Designing a minibinder for the head-tail adaptor protein of an unclassified Aureimonas

Target, the head-tail adaptor protein: MSLIASKLVHRITIERANQTADRYGAMIETWAPLASVRAEIVEERHQRENEDEREIDASNIVLRARRLPGLSLSDRVTLAGQTFAIVSFAPTEDRRGVEITCEVRA

Starting binder: SVFEKYEGRVIYLRDGDTYYAFDFEDEAALVVSVSPDNPRPTIIDAEDALEKYPGLWNRFERGENEISEEEFEEALKKVQ

This is the structural model for those sequences.
């Protein structure tokens, strides 16, 4: 559960939704970055075709990164072009970072 | 290294309409632009910021662009 800087080798982007109006006054949702940081992939579950129904490819991922004050469950994570919803997040044991539990968007 | 030299400090810098807070304890930089095109503060790793803005850090080391925490916080309030 501790943050180890040399393991932060994957770039992630944290995004937050804004409500904006289009040219006709309709409200639309747009996503903008609020952080671009490196992270460790602590755990990655992938759904795949196999004989065991317990293996699921790209369902869940756990990330560990430096502290991200103001993070919200309504934010989303982009990693390698794939977008994940945030299920939960908590400080690392040494409190120098954050662990983010993510779930792939359907 | 820069991280050893400035360990535990927060250093505030300005370049035009962009304000930076380098936090060497968290190893992160908070980047604030008060221009109308970028209304949200953004967090990046300090290592990435030093690489992305190398001229900024060189000016700091020459004593040219450091600002107070108060000036940085004033900029931050404008975009929150």

Every structure and binding outcome here is a prediction drawn from computer-built interfaces, not a measurement.

Mutant 1. Binder D45, on strand 4, rests against target V37, hydrogen-bonds to the R38 backbone and forms a salt bridge with R66. If the binder is given D45->Y, it will likely bind far worse than the starting design. The mutant cannot be placed reliably on the target, perhaps because a bulky, neutral ring cannot replace a carboxylate among arginines.

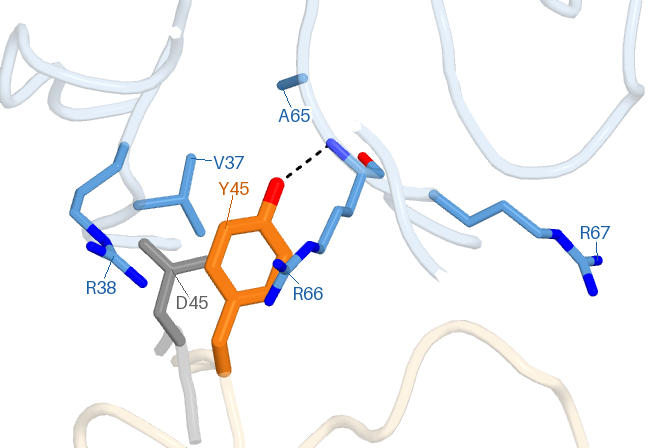
D45->Y near target V37, R38 and R66, with the old side chain in gray, the new one in orange and target residues in blue. These views use one predicted model apiece and draw its polar contacts as dashes; the text follows the consensus of the predictions, so the two can differ.

Mutant 2. D48->N alters a helix 2 residue that forms salt bridges with target R11 and R38. It is predicted to fall far short of the incumbent, the best design so far, which is still the starting one. No dependable bound arrangement emerges. Asparagine keeps roughly the shape of aspartate, so the lost charge is the likely cause.

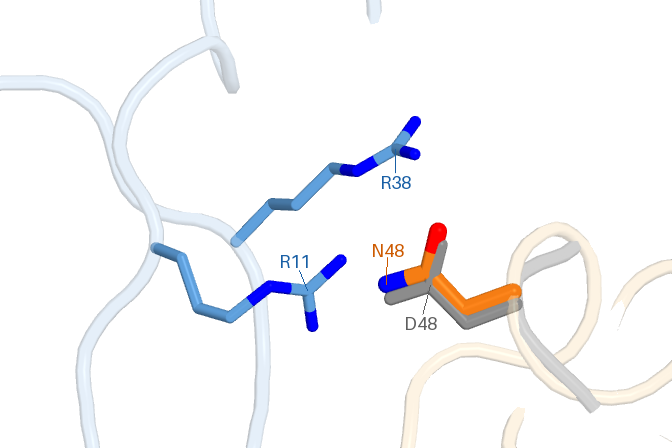
D48->N, laid onto the earlier design's pose, with target R11 and R38.

Mutant 3. Binder T42, on strand 4, lies against target L34 and A35. As a result of T42->L, predicted affinity increases, and this mutant becomes the incumbent. Leucine keeps both contacts and also reaches target P33. A nonpolar side chain with more reach probably covers this hydrophobic patch better than threonine does.

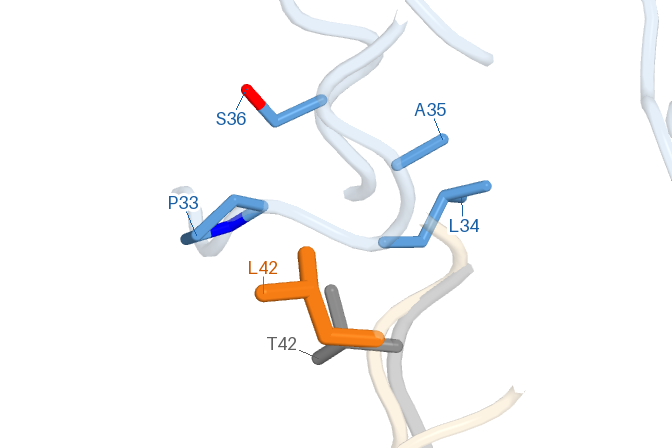
T42->L beside target P33, L34, A35 and S36.

Mutant 4. Binder E27, on strand 3, leans on target R66 and pairs with its charge. The E27->Y mutant shows reduced binding in the prediction. Tyrosine still touches R66 but cannot form the salt bridge, suggesting that contact alone is worth less here than contact with an opposite charge.

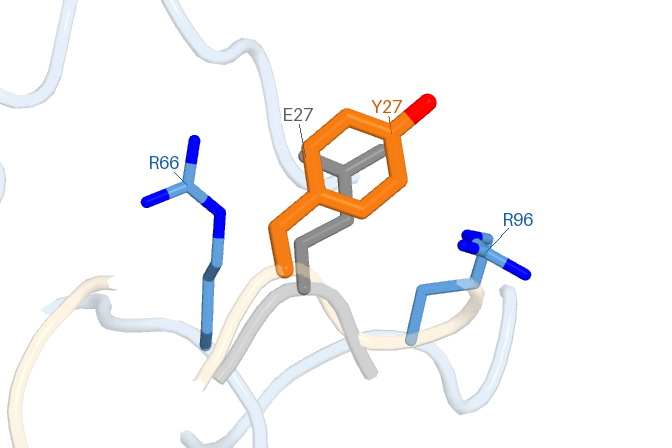
E27->Y with target R66 and R96.

Mutant 5. R40->L and D45->E come together. Binder R40, in a loop, hydrogen-bonds to target N18, touches L34 and sits near the like-charged R16; in the incumbent, binder D45 bridges to both target R38 and R66. From what the model says, the pair likely diminishes binding. L40 touches target R16 but gives up N18 and L34. E45 keeps both salt bridges, while binder E27 no longer nestles against R66. The lost loop contacts or the longer acid could be responsible, and the two cannot be separated.

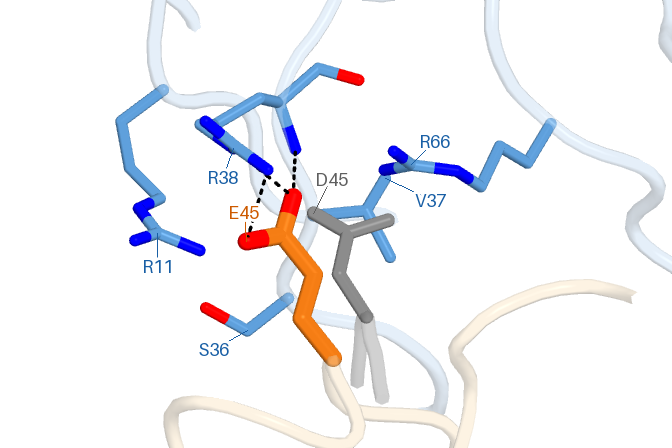
D45->E among target V37, R38 and R66.

Mutant 6. E27->W replaces the acid paired with target R66, and D48->Q the acid paired with target R11 and R38. With both, the modelled binder appears to bind far less tightly than the incumbent. Its position on the target is uncertain. Losing two negative charges opposite arginines is a plausible cause, though this mutant cannot apportion the blame.

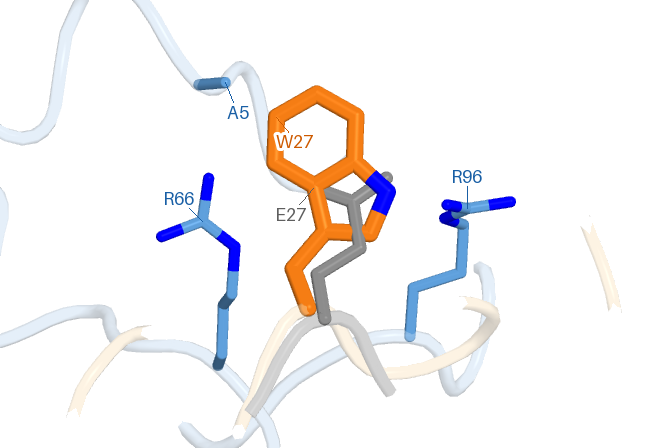
E27->W with target A5, R66 and R96.

Mutant 7. D45->R reverses the charge of the binder residue that touches target V37 and bridges to R38 and R66. Given this substitution, the binder is expected to bind far worse. No trustworthy complex results, presumably because two attractions to target arginines turn into repulsions.

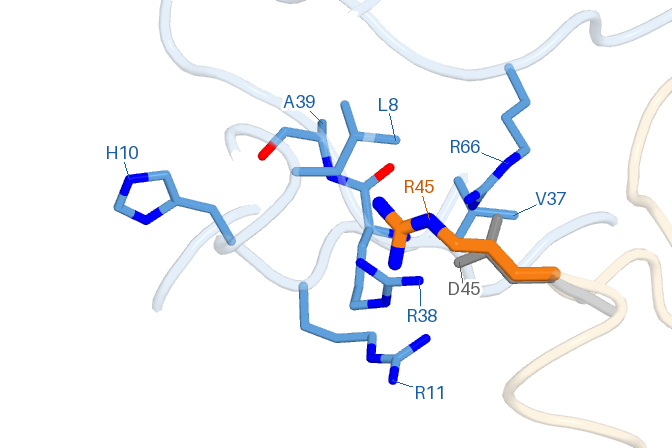
D45->R, laid onto the earlier design's pose, near target R11, V37, R38 and R66.

Mutant 8. D48->Q now comes alone, replacing the partner of target R11 and R38. Its computed standing is far below the incumbent's, and it has no well-defined placement. This substitution is therefore damaging even without E27->W. Amides of two lengths have now fared badly here, which points to a need for negative charge.

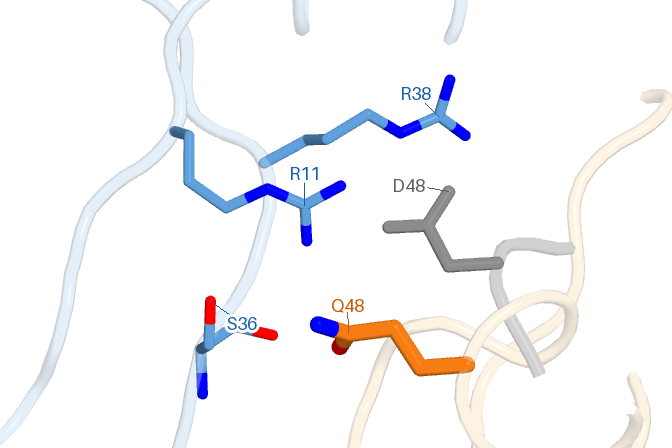
D48->Q with target R11, S36 and R38.

Mutant 9. Binder E47, on helix 2, lies against target R38 and forms a salt bridge with it. As a result of E47->N, predicted affinity drops sharply. The complex is too uncertain to read new contacts from. Although binder D45 and D48 also pair with R38 in the incumbent, this third acid does not seem to be a spare.

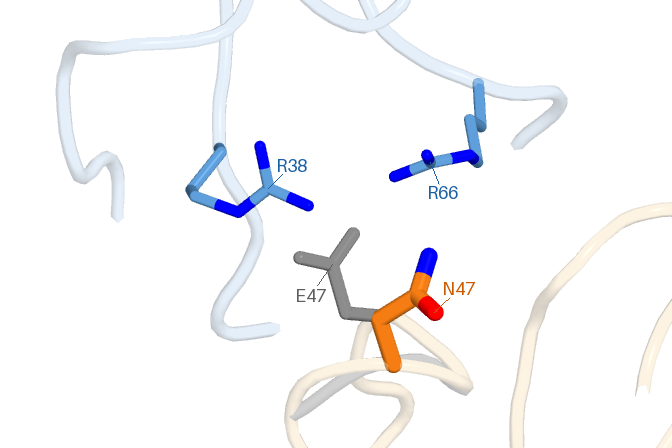
E47->N, laid onto the earlier design's pose, with target R38 and R66.

Mutant 10. E27->M is combined with I43->Y. Binder E27 pairs with target R66, while I43 makes backbone hydrogen bonds to target L34 and S36 and tucks against A35 and L68. The double mutant shows greatly reduced predicted binding. M27 touches R66 without a salt bridge; Y43 keeps the backbone bonds and A35 but meets P69 instead of L68. The missing charge and a poorly fitting ring may both contribute.

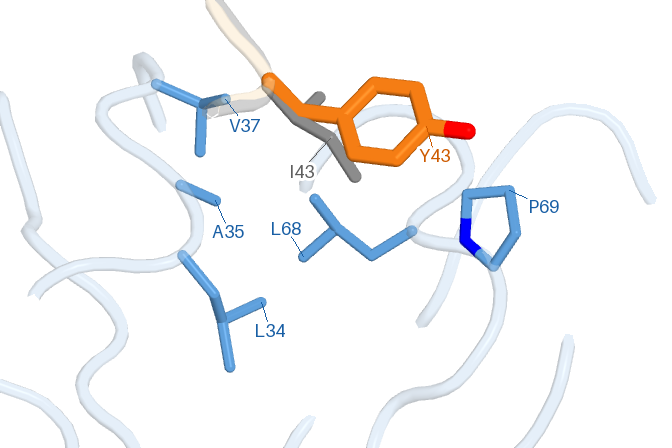
I43->Y near target A35, L68 and P69.

Mutant 11. D45->N puts a similarly sized amide in place of the acid that bridges to target R38 and R66. According to the model, it likely weakens binding severely, and no convincing docked arrangement is found. Extra bulk could explain the tyrosine and arginine results at this position but hardly this one, so loss of negative charge is the probable common cause.

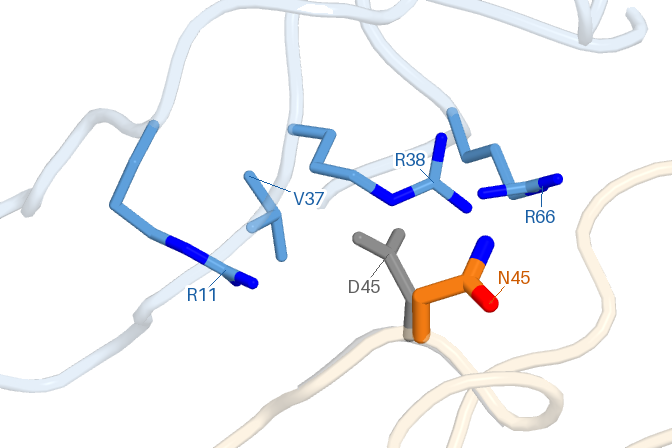
D45->N, laid onto the earlier design's pose, with target R11, V37, R38 and R66.

Mutant 12. Binder L42 covers target P33, L34 and A35. With L42->W, the modelled binder appears to hold the target much less tightly. Tryptophan touches L34 and S36 but leaves P33 and A35, and binder R40 loses its contact with L34. A new salt bridge from binder E25 to target R96 does not make up the difference. The double ring is probably too large to sit well on this patch.

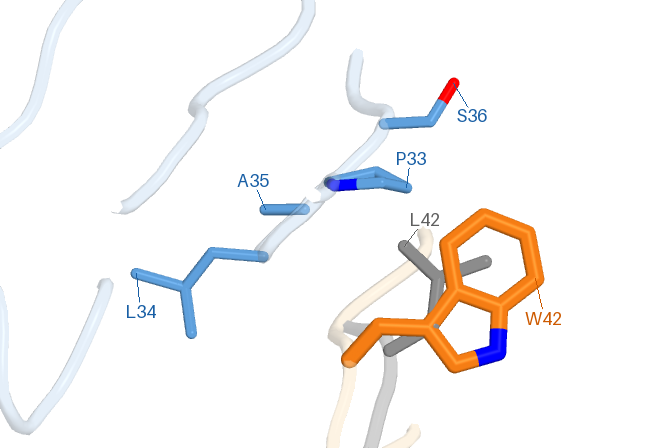
L42->W beside target P33, L34, A35 and S36.

Mutant 13. E27->W, this time alone, replaces a salt-bridge partner of target R66. If the binder is given this substitution, it is predicted to bind worse. Like tyrosine, tryptophan stays against R66 without the charge pairing, which probably explains the loss. The penalty is milder than for neutralizing binder position 45, 47 or 48.

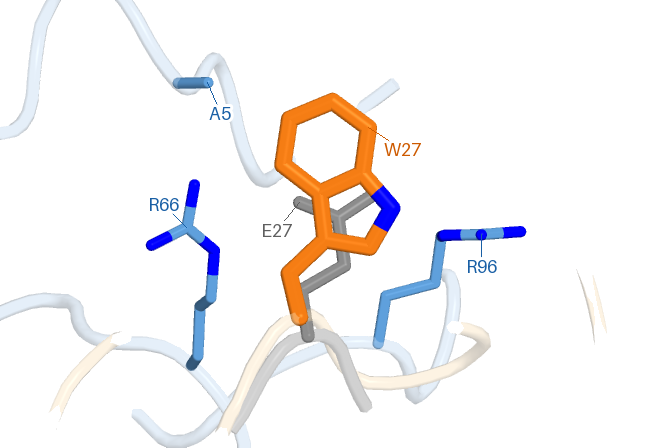
E27->W near target A5, R66 and R96.

Mutant 14. E47->D shortens the acid that lies against target R38 and pairs with it. The mutant is computed to outperform the incumbent and takes its place, carrying T42->L along. D47 keeps the salt bridge but loses the packing contact. Set beside the similarly sized asparagine, it argues strongly for charge at this position. The contacts do not explain why aspartate beats glutamate, though a shorter chain may lose less freedom on binding.

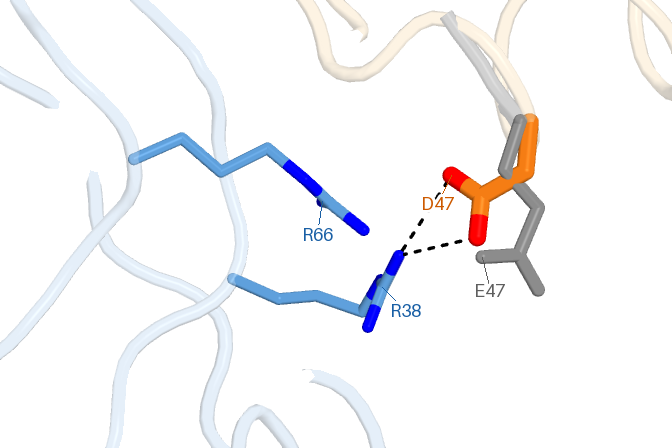
E47->D with target R38 and R66.

Mutant 15. A28->S accompanies I43->L. Binder A28, on strand 3, has no lasting contact with the target, whereas I43 bonds to the backbone of target L34 and S36 and touches A35 and L68. As a result of the pair, predicted affinity increases, and both pass into the new incumbent. S28 also lacks a consistent target contact, and L43 keeps the same partners as isoleucine. The contacts leave the gain unexplained, and neither substitution can be credited alone.

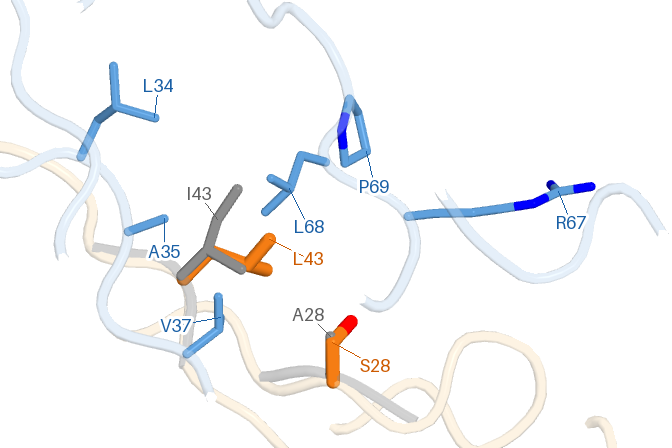
I43->L and A28->S with target L34, A35, R67 and L68.

Mutant 16. R40->Y is paired with L42->F. In the incumbent, R40 hydrogen-bonds to target N18, and L42 covers target P33, L34 and A35. The mutant shows roughly unchanged predicted binding, so the incumbent stays. Y40 lies against target R16, N18, A32 and L34 and hydrogen-bonds to the A17 backbone, while F42 keeps leucine's partners and adds S36. A broader footprint need not be a better one: both substitutions may be neutral, or their effects may cancel.

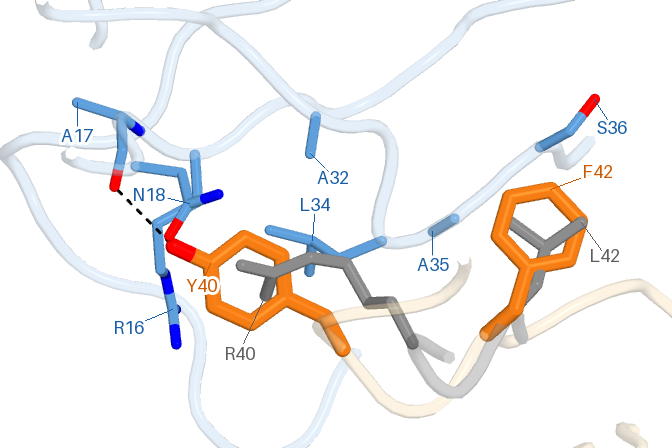
R40->Y and L42->F near target R16, A17, N18, A32, L34, A35 and S36.

The best design overall is mutant 15, which carries A28->S, T42->L, I43->L and E47->D. It is predicted to bind far better than the starting design, and its interface is modelled with confidence.

Final binder: SVFEKYEGRVIYLRDGDTYYAFDFEDESALVVSVSPDNPRPLLIDADDALEKYPGLWNRFERGENEISEEEFEEALKKVQ

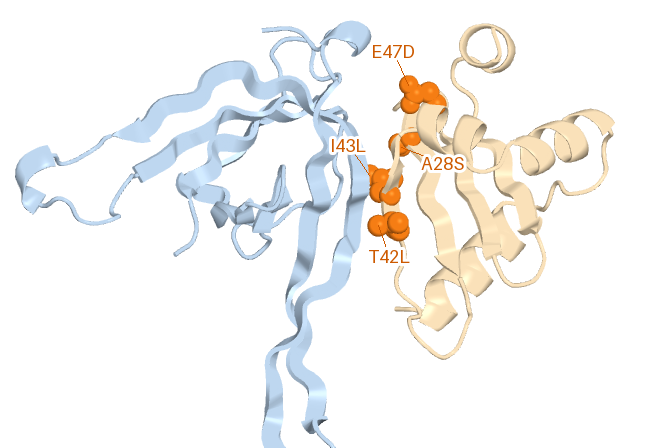
The whole final complex, with the target in pale blue, the binder in pale orange and the side chains that differ from the start as orange spheres.

Above all, the predictions favor acids facing this target's arginines. Binder D45 pairs with target R38 and R66, binder D47 with R38, and binder D48 with R11 and R38. Even a neutral amide at any of these three positions brings a large predicted loss, and aspartate is preferred to glutamate at 47. Binder E27 is better kept acidic for target R66 than made aromatic. Binder D26 pairs with target R67, although its contribution is untested.

The predictions also favor medium-sized nonpolar side chains on binder strand 4, whose backbone pairs with target L34 and S36. Leucine suits position 42, over target P33, L34 and A35. Leucine or isoleucine at 43 reaches target A35 and L68, and binder I44 rests on S36. The things to avoid are removing or reversing the acidic charges, tryptophan at 42 and, less certainly, tyrosine at 43.